The target is a Pseudomonas protein of the EscE/YscE/SsaE family, co-chaperones for the needle protein of the type III secretion system. Its site is a helical surface that mixes hydrophobic and charged side chains. The binder is a nanobody, numbered sequentially along its chain rather than by an antibody scheme.

Target sequence: MMTALEQRLRREGAGYHTQLCNRLEQAQNDCKRRLQQGANPTQYQQWQQEAQAIDAALSILNTLKGAL

Starting nanobody: QVQLVESGGGVVQPGRSLRLSCAASGSISDLLTMGWYRQAPGKQRELVASIIVLVDLPNYADSVKGRFTISRDNSKNTMYLQMNSLKPEDTAVYYCYAAMLPKGSSGPGDAYRYWGQGTQVTVSS

Computed backbone of the complex, before any changes:
């Protein structure tokens, strides 16, 4: 469990949660655009890994919202 | 601009441990991920471990799971890679990288990603 993230979510509330989700969704859209534009194999691997990281982060934030 | 400064590489015997450090400085308020890639002679660069900074979520390559641990010191924006039970196949140049959250309109893809200079890890009996 991410102690620092949980503490900040409790302190700052739903506004902070929304801010994080919005920024992560922007990063996700950027990754989708870069993958659609085509990339060399190394860039493709990096953008795929970044997209997976963003999906994982959004899933965690959604779970924490449900528990708050 | 972000600067990444790596340290901690060296020559060790199989089964021993090393700890790599990567200090990030500059415009780092919007870090999305930090992590480690490695490149062995004659091989392609591969992901070793990464961490999603905003949610403190680590991810590991299968070949290092259970042996390597990525962590961060939030007060210093320094990332560590604790490498235990080292094997000869872990021999490689290890690169720190960082990716930033984009702001507004997208720019060139590599404008949001930064690489360190690399540090050599050699595991030899």
């Amino acid at each position: 469990m991410m102690t620092a993230l949980e503490q900040r979510l409790r302190r700052e509330g739903a506004g902070y949660h929304t801010q994080l989700c919005n920024r992560l969704e922007q990063a996700q859209n950027d990754c989708k655009r870069r993958l659609q534009q085509g990339a060399n194999p190394t860039q493709y691997q990096q953008w795929q890994q970044e997209a997976q990281a963003i999906d994982a982060a959004l899933s965690i934030l959604n779970t924490l919202k449900g528990a708050l | 601009q972000v600067q990444l400064v790596e340290s901690g590489g060296g020559v060790v015997q199989p089964g021993r441990s090393l700890r790599l450090s990567c200090a990030a400085s500059g415009s780092i308020s919007d870090l999305l991920t930090m992590g480690w890639y490695r490149q062995a002679p004659g091989k392609q660069r591969e992901l070793v471990a990464s961490i999603i900074v905003l949610v403190d979520l680590p991810n590991y390559a299968d070949s290092v799971k259970g042996r390597f641990t990525i962590s961060r010191d939030n007060s210093k924006n320094t990332m560590y890679l604790q490498m235990n039970s080292l094997k000869p196949e872990d021999t490689a140049v290890y690169y720190c990288y960082a990716a930033m959250l984009p702001k507004g309109s997208s720019g060139p893809g590599d404008a949001y990603r930064y690489w360190g200079q690399g540090t050599q890890v050699t595991v030899s009996s």

Each round alters the parent, meaning the best design so far. All structures, and all gains, losses and ties, are computed estimates rather than measurements.

## Round 1: L54N, V55I, D56L, S106R

The starting nanobody has no reliable placement on the target, so its contacts are unknown. L54N, V55I and D56L alter its CDR2 loop, and S106R alters CDR3. In sum, the prediction is a setback. The variant is also unplaced, leaving no structural explanation.

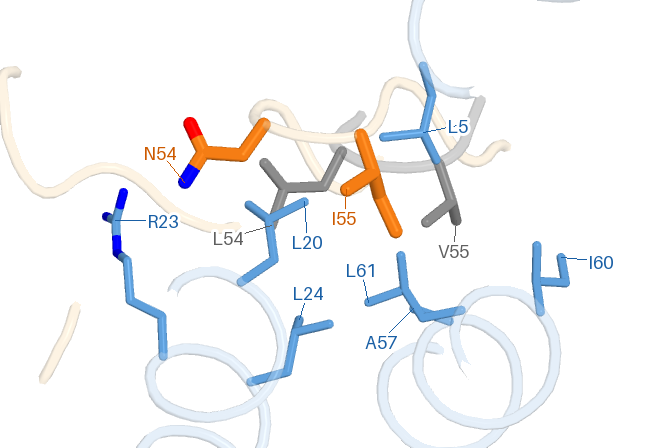
V55I and L54N near target L5, L20 and R23, with old side chains gray, new ones orange and target residues blue. Only one of the repeated predictions is pictured each time, with dashes for its possible hydrogen bonds; the description keeps to bonds found in a majority of the models.

## Round 2: G109S

G109S adds a small polar side chain at a CDR3 position with no known partner. The change leaves predicted affinity about where it was. The binding position remains uncertain, and the parent stays.

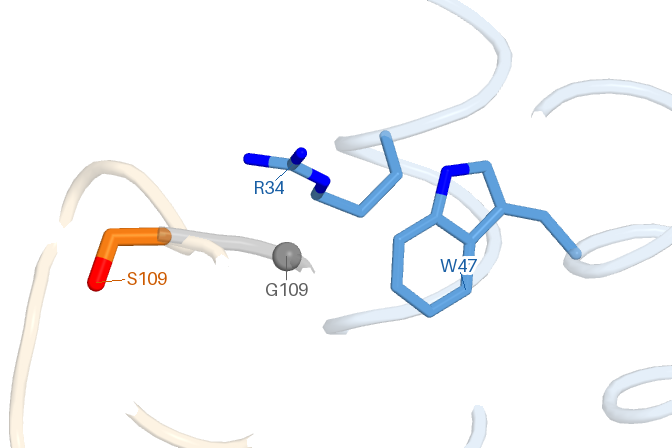
G109S with target R34 and W47.

## Round 3: L32P

L32P replaces a CDR1 leucine whose contacts are likewise unknown. In predicted binding, the advantage goes to the parent. Proline restricts the backbone and may distort the loop, but there is no dependable complex to confirm this.

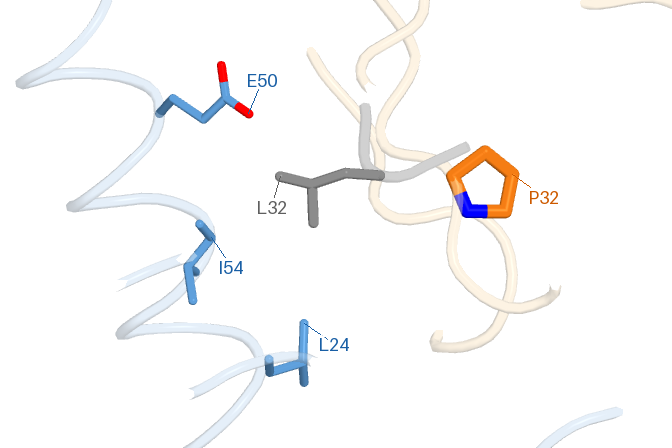
L32P with target L24, E50 and I54.

## Round 4: L57F

L57F puts an aromatic ring in place of an unplaced CDR2 leucine. The variant is expected to grip about as tightly as the parent. F57 finds no lasting partner, so its extra bulk appears to add nothing, and it is not kept.

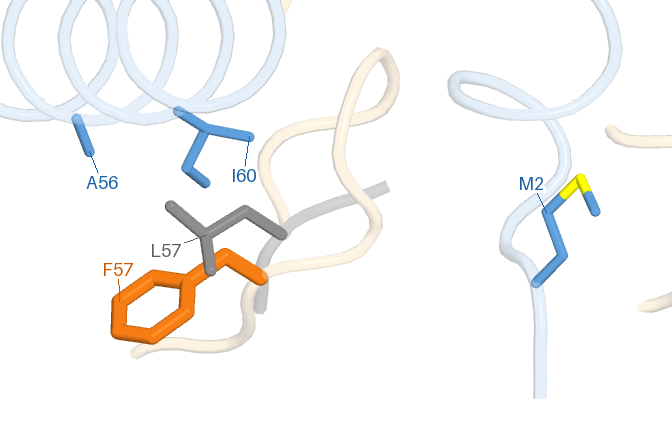
L57F with target M2, A56 and I60.

## Round 5: D30Q

D30Q removes a negative charge from the binder's CDR1, where contacts are still undefined. The computed verdict is neutral. Q30 rests against target R23, but this brings no clear benefit and the parent stands.

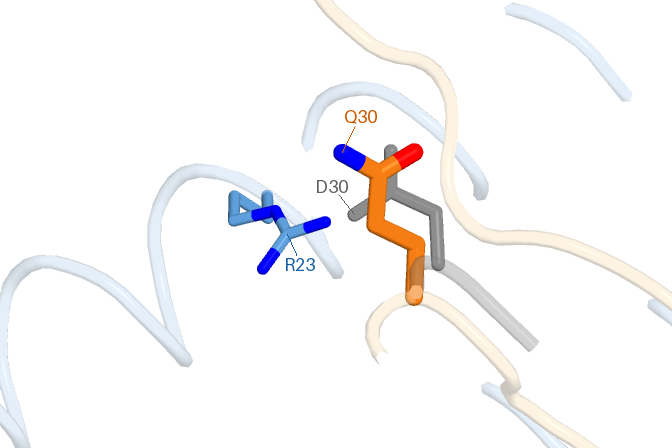
Binder D30Q with target R23.

## Round 6: V55L, K103E, G109Q, Y112E

V55L enlarges a CDR2 side chain, while K103E, G109Q and Y112E make CDR3 more acidic and polar. None of the old residues has an established contact. The predicted result is a setback. The variant cannot be placed reliably, and no single change can be blamed.

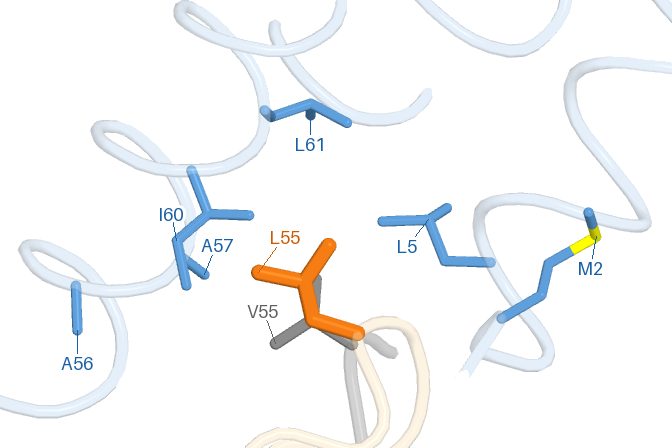
V55L with target L5, A57, I60 and L61.

## Round 7: L54V, D56A, R113L

L54V and D56A shorten CDR2 side chains, and R113L removes a CDR3 charge, all at positions with unknown partners. Together they keep modelled affinity essentially unchanged. V54 lies against target L20, L113 meets W47 and E50, and binder A56 has no consistent partner. These contacts do not displace the parent.

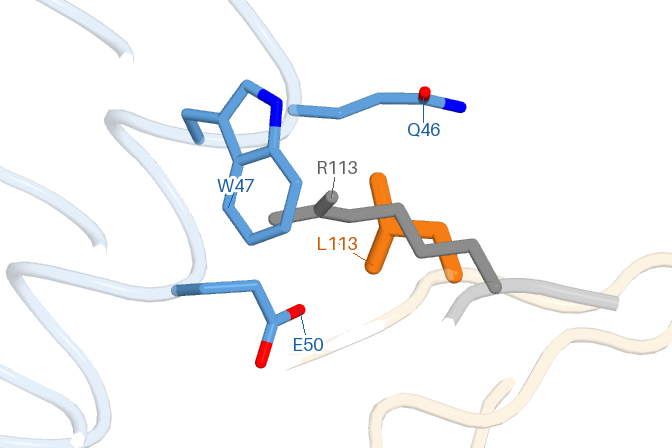
R113L with target Q46, W47 and E50.

## Round 8: L54E

L54E puts an acid in place of the CDR2 leucine, which has no defined contacts. In predicted binding, the advantage goes to the variant, and it becomes the parent.

The nanobody now has a credible placement, with E54 forming a hydrogen bond to target Y16 and a salt bridge to R23. Leucine can make neither, so these polar interactions probably help fix the binder's orientation.

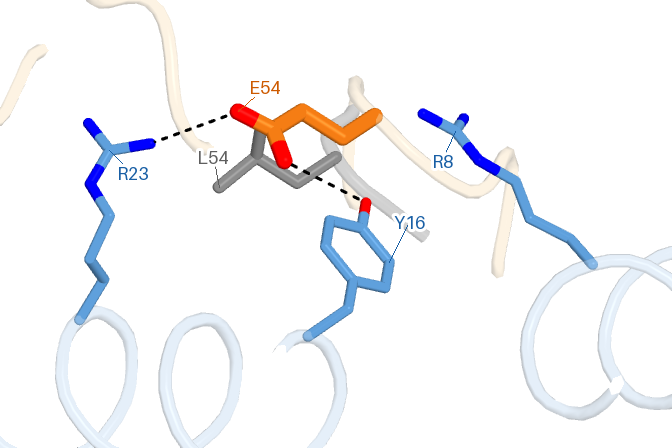
L54E with target R8, Y16 and R23, the old binder laid onto the new pose.

## Round 9: D56G

D56G removes the side chain of a CDR2 residue that has no regular contact with the target. The variant is expected to grip more loosely than the parent, and its placement becomes uncertain. Lost contacts cannot explain this, though glycine may make the loop carrying E54 too flexible.

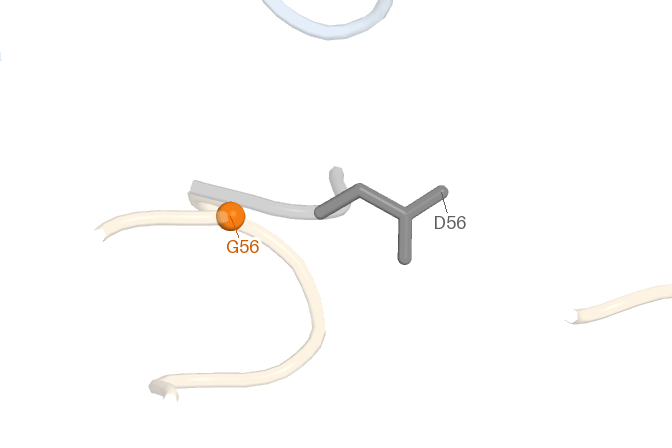
D56G, with no target residue close enough to be drawn.

## Round 10: L31F, L32A, E54D

L31F and L32A alter CDR1, where L31 grazes target R23 and L32 lies against L24. E54D shortens the acid that engages Y16 and R23. The computed verdict is a large loss, and the defined placement disappears. Aspartate may fall short of its partners and alanine offers less hydrophobic surface, but the three effects cannot be separated.

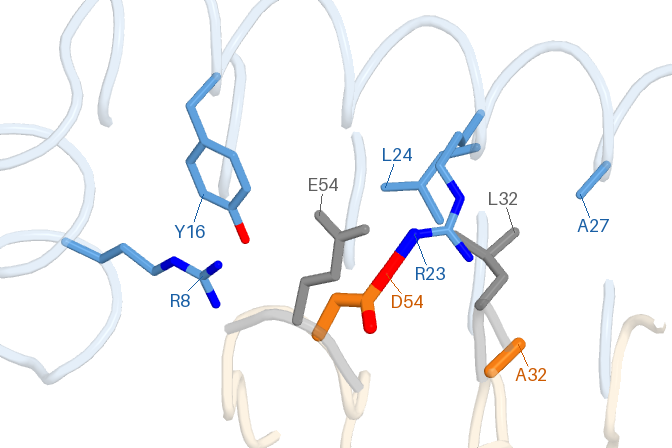
E54D and L32A with target Y16, R23, L24 and A27.

## Round 11: L31S, Y97F, R113H

L31S shrinks the leucine that brushes target R23. In CDR3, Y97F removes the hydroxyl of a tyrosine hydrogen-bonded to E50, and R113H replaces an arginine that forms salt bridges with target D30 and E50 while lying near the positive R34.

Overall, the prediction is a setback, with no dependable placement. Phenylalanine cannot make the hydrogen bond and histidine is mostly uncharged, so a weaker hold on E50 is a plausible cause.

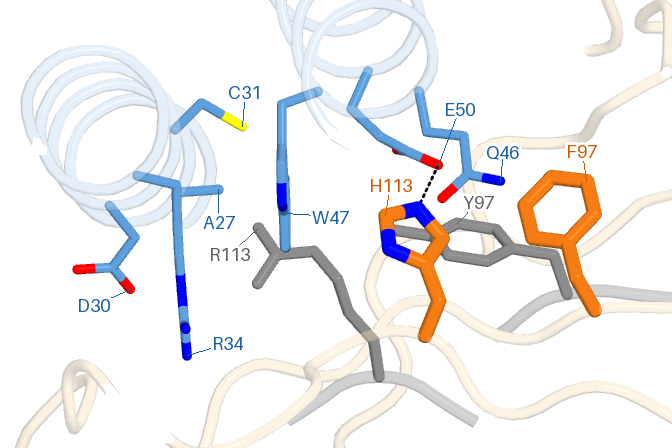
R113H and Y97F with target D30, R34 and E50.

## Round 12: A111L

A111L enlarges a CDR3 alanine that makes no persistent contact. The change raises predicted affinity and is carried forward.

L111 settles against target A27 and D30 and gains a backbone hydrogen bond to D30, while binder R113 now also leans on R34. Leucine probably fills space that alanine leaves empty, seating the loop against the helix.

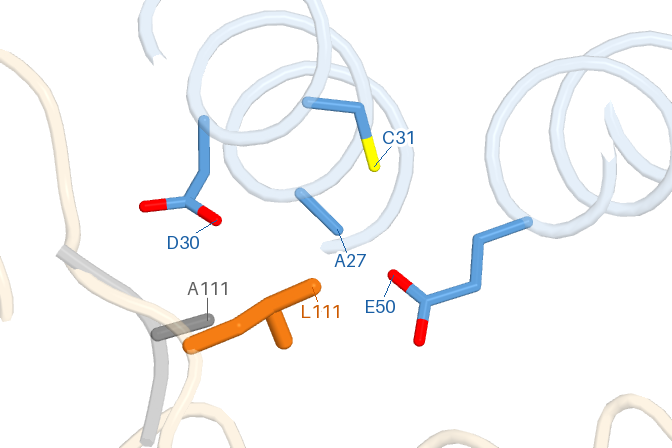
A111L with target A27, D30, C31 and E50.

## Round 13: L57A

L57A trims a CDR2 leucine that now covers target A56, A57 and I60. Predicted binding is a tie, so the leucine stays.

Binder A57 only grazes I60, N59 gains contact with target A53, and L101 loses Q26. The new contact may offset the losses, or this hydrophobic patch may contribute little.

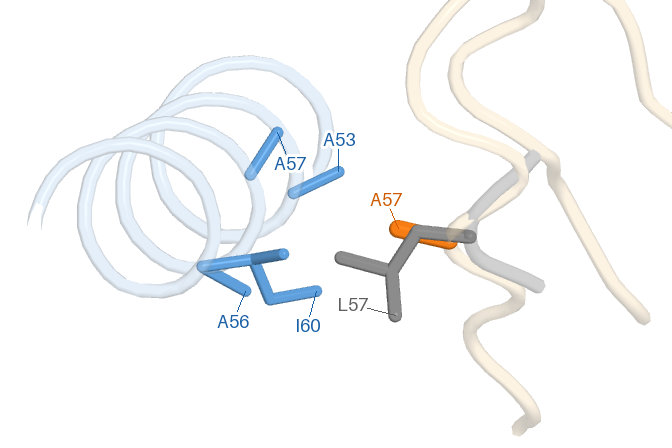
L57A with target A53, A56, A57 and I60.

## Round 14: L32E, E54S, L101Q

L32E puts a charge where leucine meets target L24. E54S shortens a residue now bonded to Y16 and touching L20. L101Q replaces a CDR3 leucine that lies along R23 and Q26, with a backbone hydrogen bond to R23.

The variant is expected to grip far more loosely than the parent, and it has no trustworthy placement. Losing hydrophobic surface and the reach of E54 together probably undermines this side of the interface.

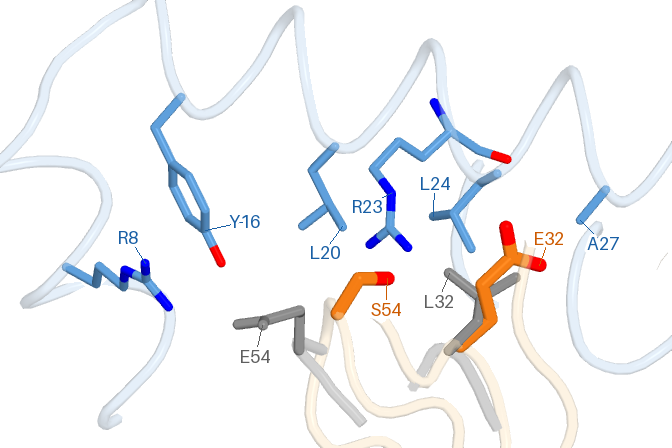
E54S and L32E with target Y16, L20, R23 and L24, the variant laid onto the earlier design's pose.

## Round 15: L111D

L111D substitutes an acid for the leucine seated against target A27 and D30. The computed verdict is a large loss, and the binder no longer settles in a defined position. Aspartate likely gives up the hydrophobic contact and is repelled by target D30. With Round 12, this isolates position 111 as one where side-chain chemistry matters strongly.

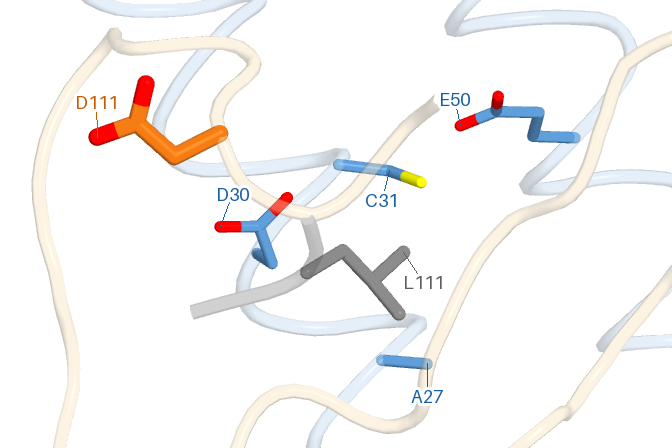
L111D with target A27, D30, C31 and E50.

## Round 16: T33S, A99T, G109Y

T33S in CDR1 and A99T in CDR3 alter residues with no regular partners. G109Y replaces a glycine with a backbone hydrogen bond to target R33. In sum, the prediction is an improvement, and all three are kept.

S33 hydrogen-bonds to target E50, and T99 rests against it. Y109 lies along R34, hydrogen-bonds to Q37, and makes backbone hydrogen bonds with target D30 and R34. Framework Y37 gains a bond to Q49, among other new contacts, while the E54 bond to Y16, the Y97 bond to E50 and the L32 contact with L24 lapse. The binder seems to settle differently, and no one change can take the credit.

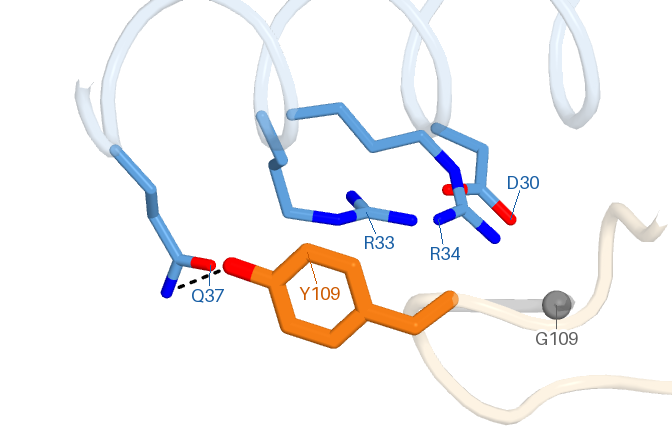
G109Y with target D30, R33, R34 and Q37, the old binder laid onto the new pose.

## Round 17: M100L, G104S, P108R, D110E

All four changes lie in CDR3. M100L and G104S alter residues without lasting contacts, P108R replaces a proline resting on target R33, and D110E lengthens an acid with a backbone hydrogen bond to target D30. Together they raise predicted affinity, giving a new parent.

L100 and S104 remain unengaged, E110 only skims target D30, R33 and R34, and R108 sits near the like charge of R33. These contacts do not explain the gain. A shift of the loop might: L111 reaches C31, Y109 meets Q26, and L31 gains a backbone bond to R23, although L101, S105 and Y109 lose backbone bonds.

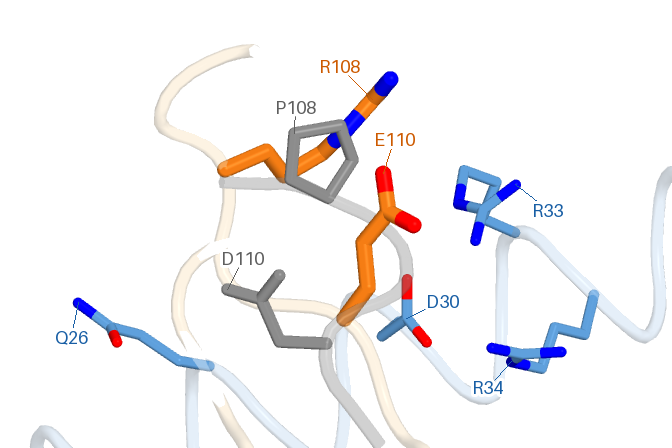
D110E and P108R with target Q26, D30, R33 and R34.

## Round 18: L31S, V55T, R108G, L111I

L31S alters the residue with a backbone bond to target R23, and V55T adds a hydroxyl where valine meets L5 and A57. R108G removes the charge near R33. L111I reshapes the side chain nestled among target A27, D30, C31 and W47. In predicted binding, the parent has a large advantage.

S31 loses the backbone bond, T55 trades A57 for L20, and G108 has no steady partner. I111 keeps its backbone bonds to target D30 and R34 but loses A27 and C31. Isoleucine branches closer to the backbone and may fit less deeply, though the other changes could share the blame.

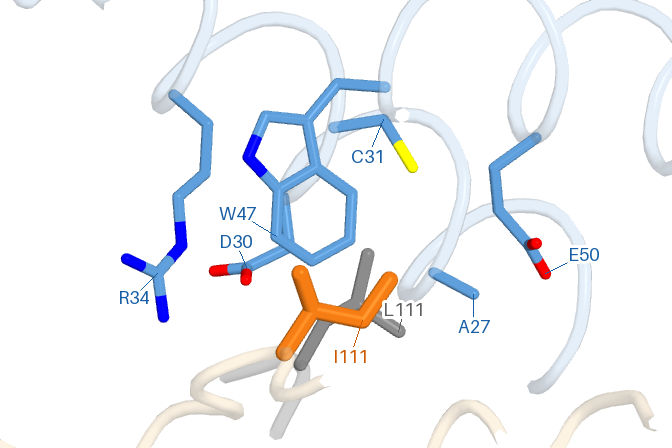
L111I with target A27, D30, C31, R34 and W47.

## The resulting design

The best design comes from Round 17 and carries T33S, L54E, A99T, M100L, G104S, P108R, G109Y, D110E and A111L. It is predicted to bind far better than the start, with a confidently modelled interface.

Final sequence: QVQLVESGGGVVQPGRSLRLSCAASGSISDLLSMGWYRQAPGKQRELVASIIVEVDLPNYADSVKGRFTISRDNSKNTMYLQMNSLKPEDTAVYYCYATLLPKSSSGRYELYRYWGQGTQVTVSS

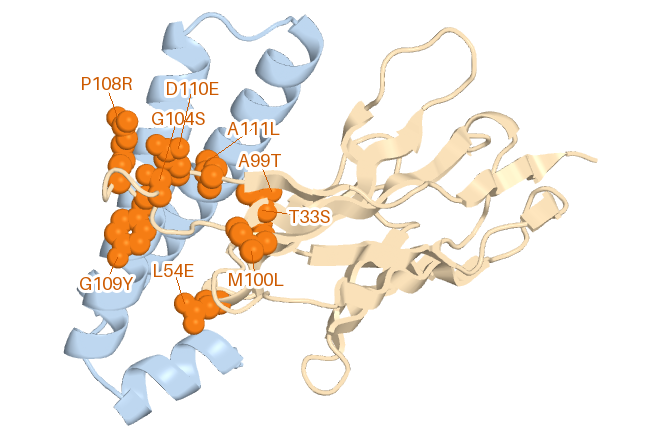
The final complex, with the target pale blue, the binder pale orange and side chains that differ from the start as orange spheres.

## What the target wants

The predictions most clearly favor leucine at binder position 111, filling the space among target A27, D30, C31 and W47. They also favor glutamate at 54, although its early bonds to Y16 and R23 give way to contact with L20.

Other preferences rest on grouped changes or modelled contacts. Target E50 is met by the small hydroxyl-bearing S33 and T99 and by a salt bridge from R113. Binder L32 and L101 supply hydrophobic surface near A27, Y109 lies against Q26, and CDR1 makes backbone bonds to R23. I52 and V55 cover the nonpolar surface around target L5, A53 and A57, while framework Y37, L47 and W115 meet Q46 and Q49. Position 57 tolerates both larger and smaller side chains.

The predictions argue against an acid at 111, proline at 32 and glycine at 56. Less certainly, they disfavor shortening E54, making L31, L32 or L101 polar, and swapping L111 for isoleucine.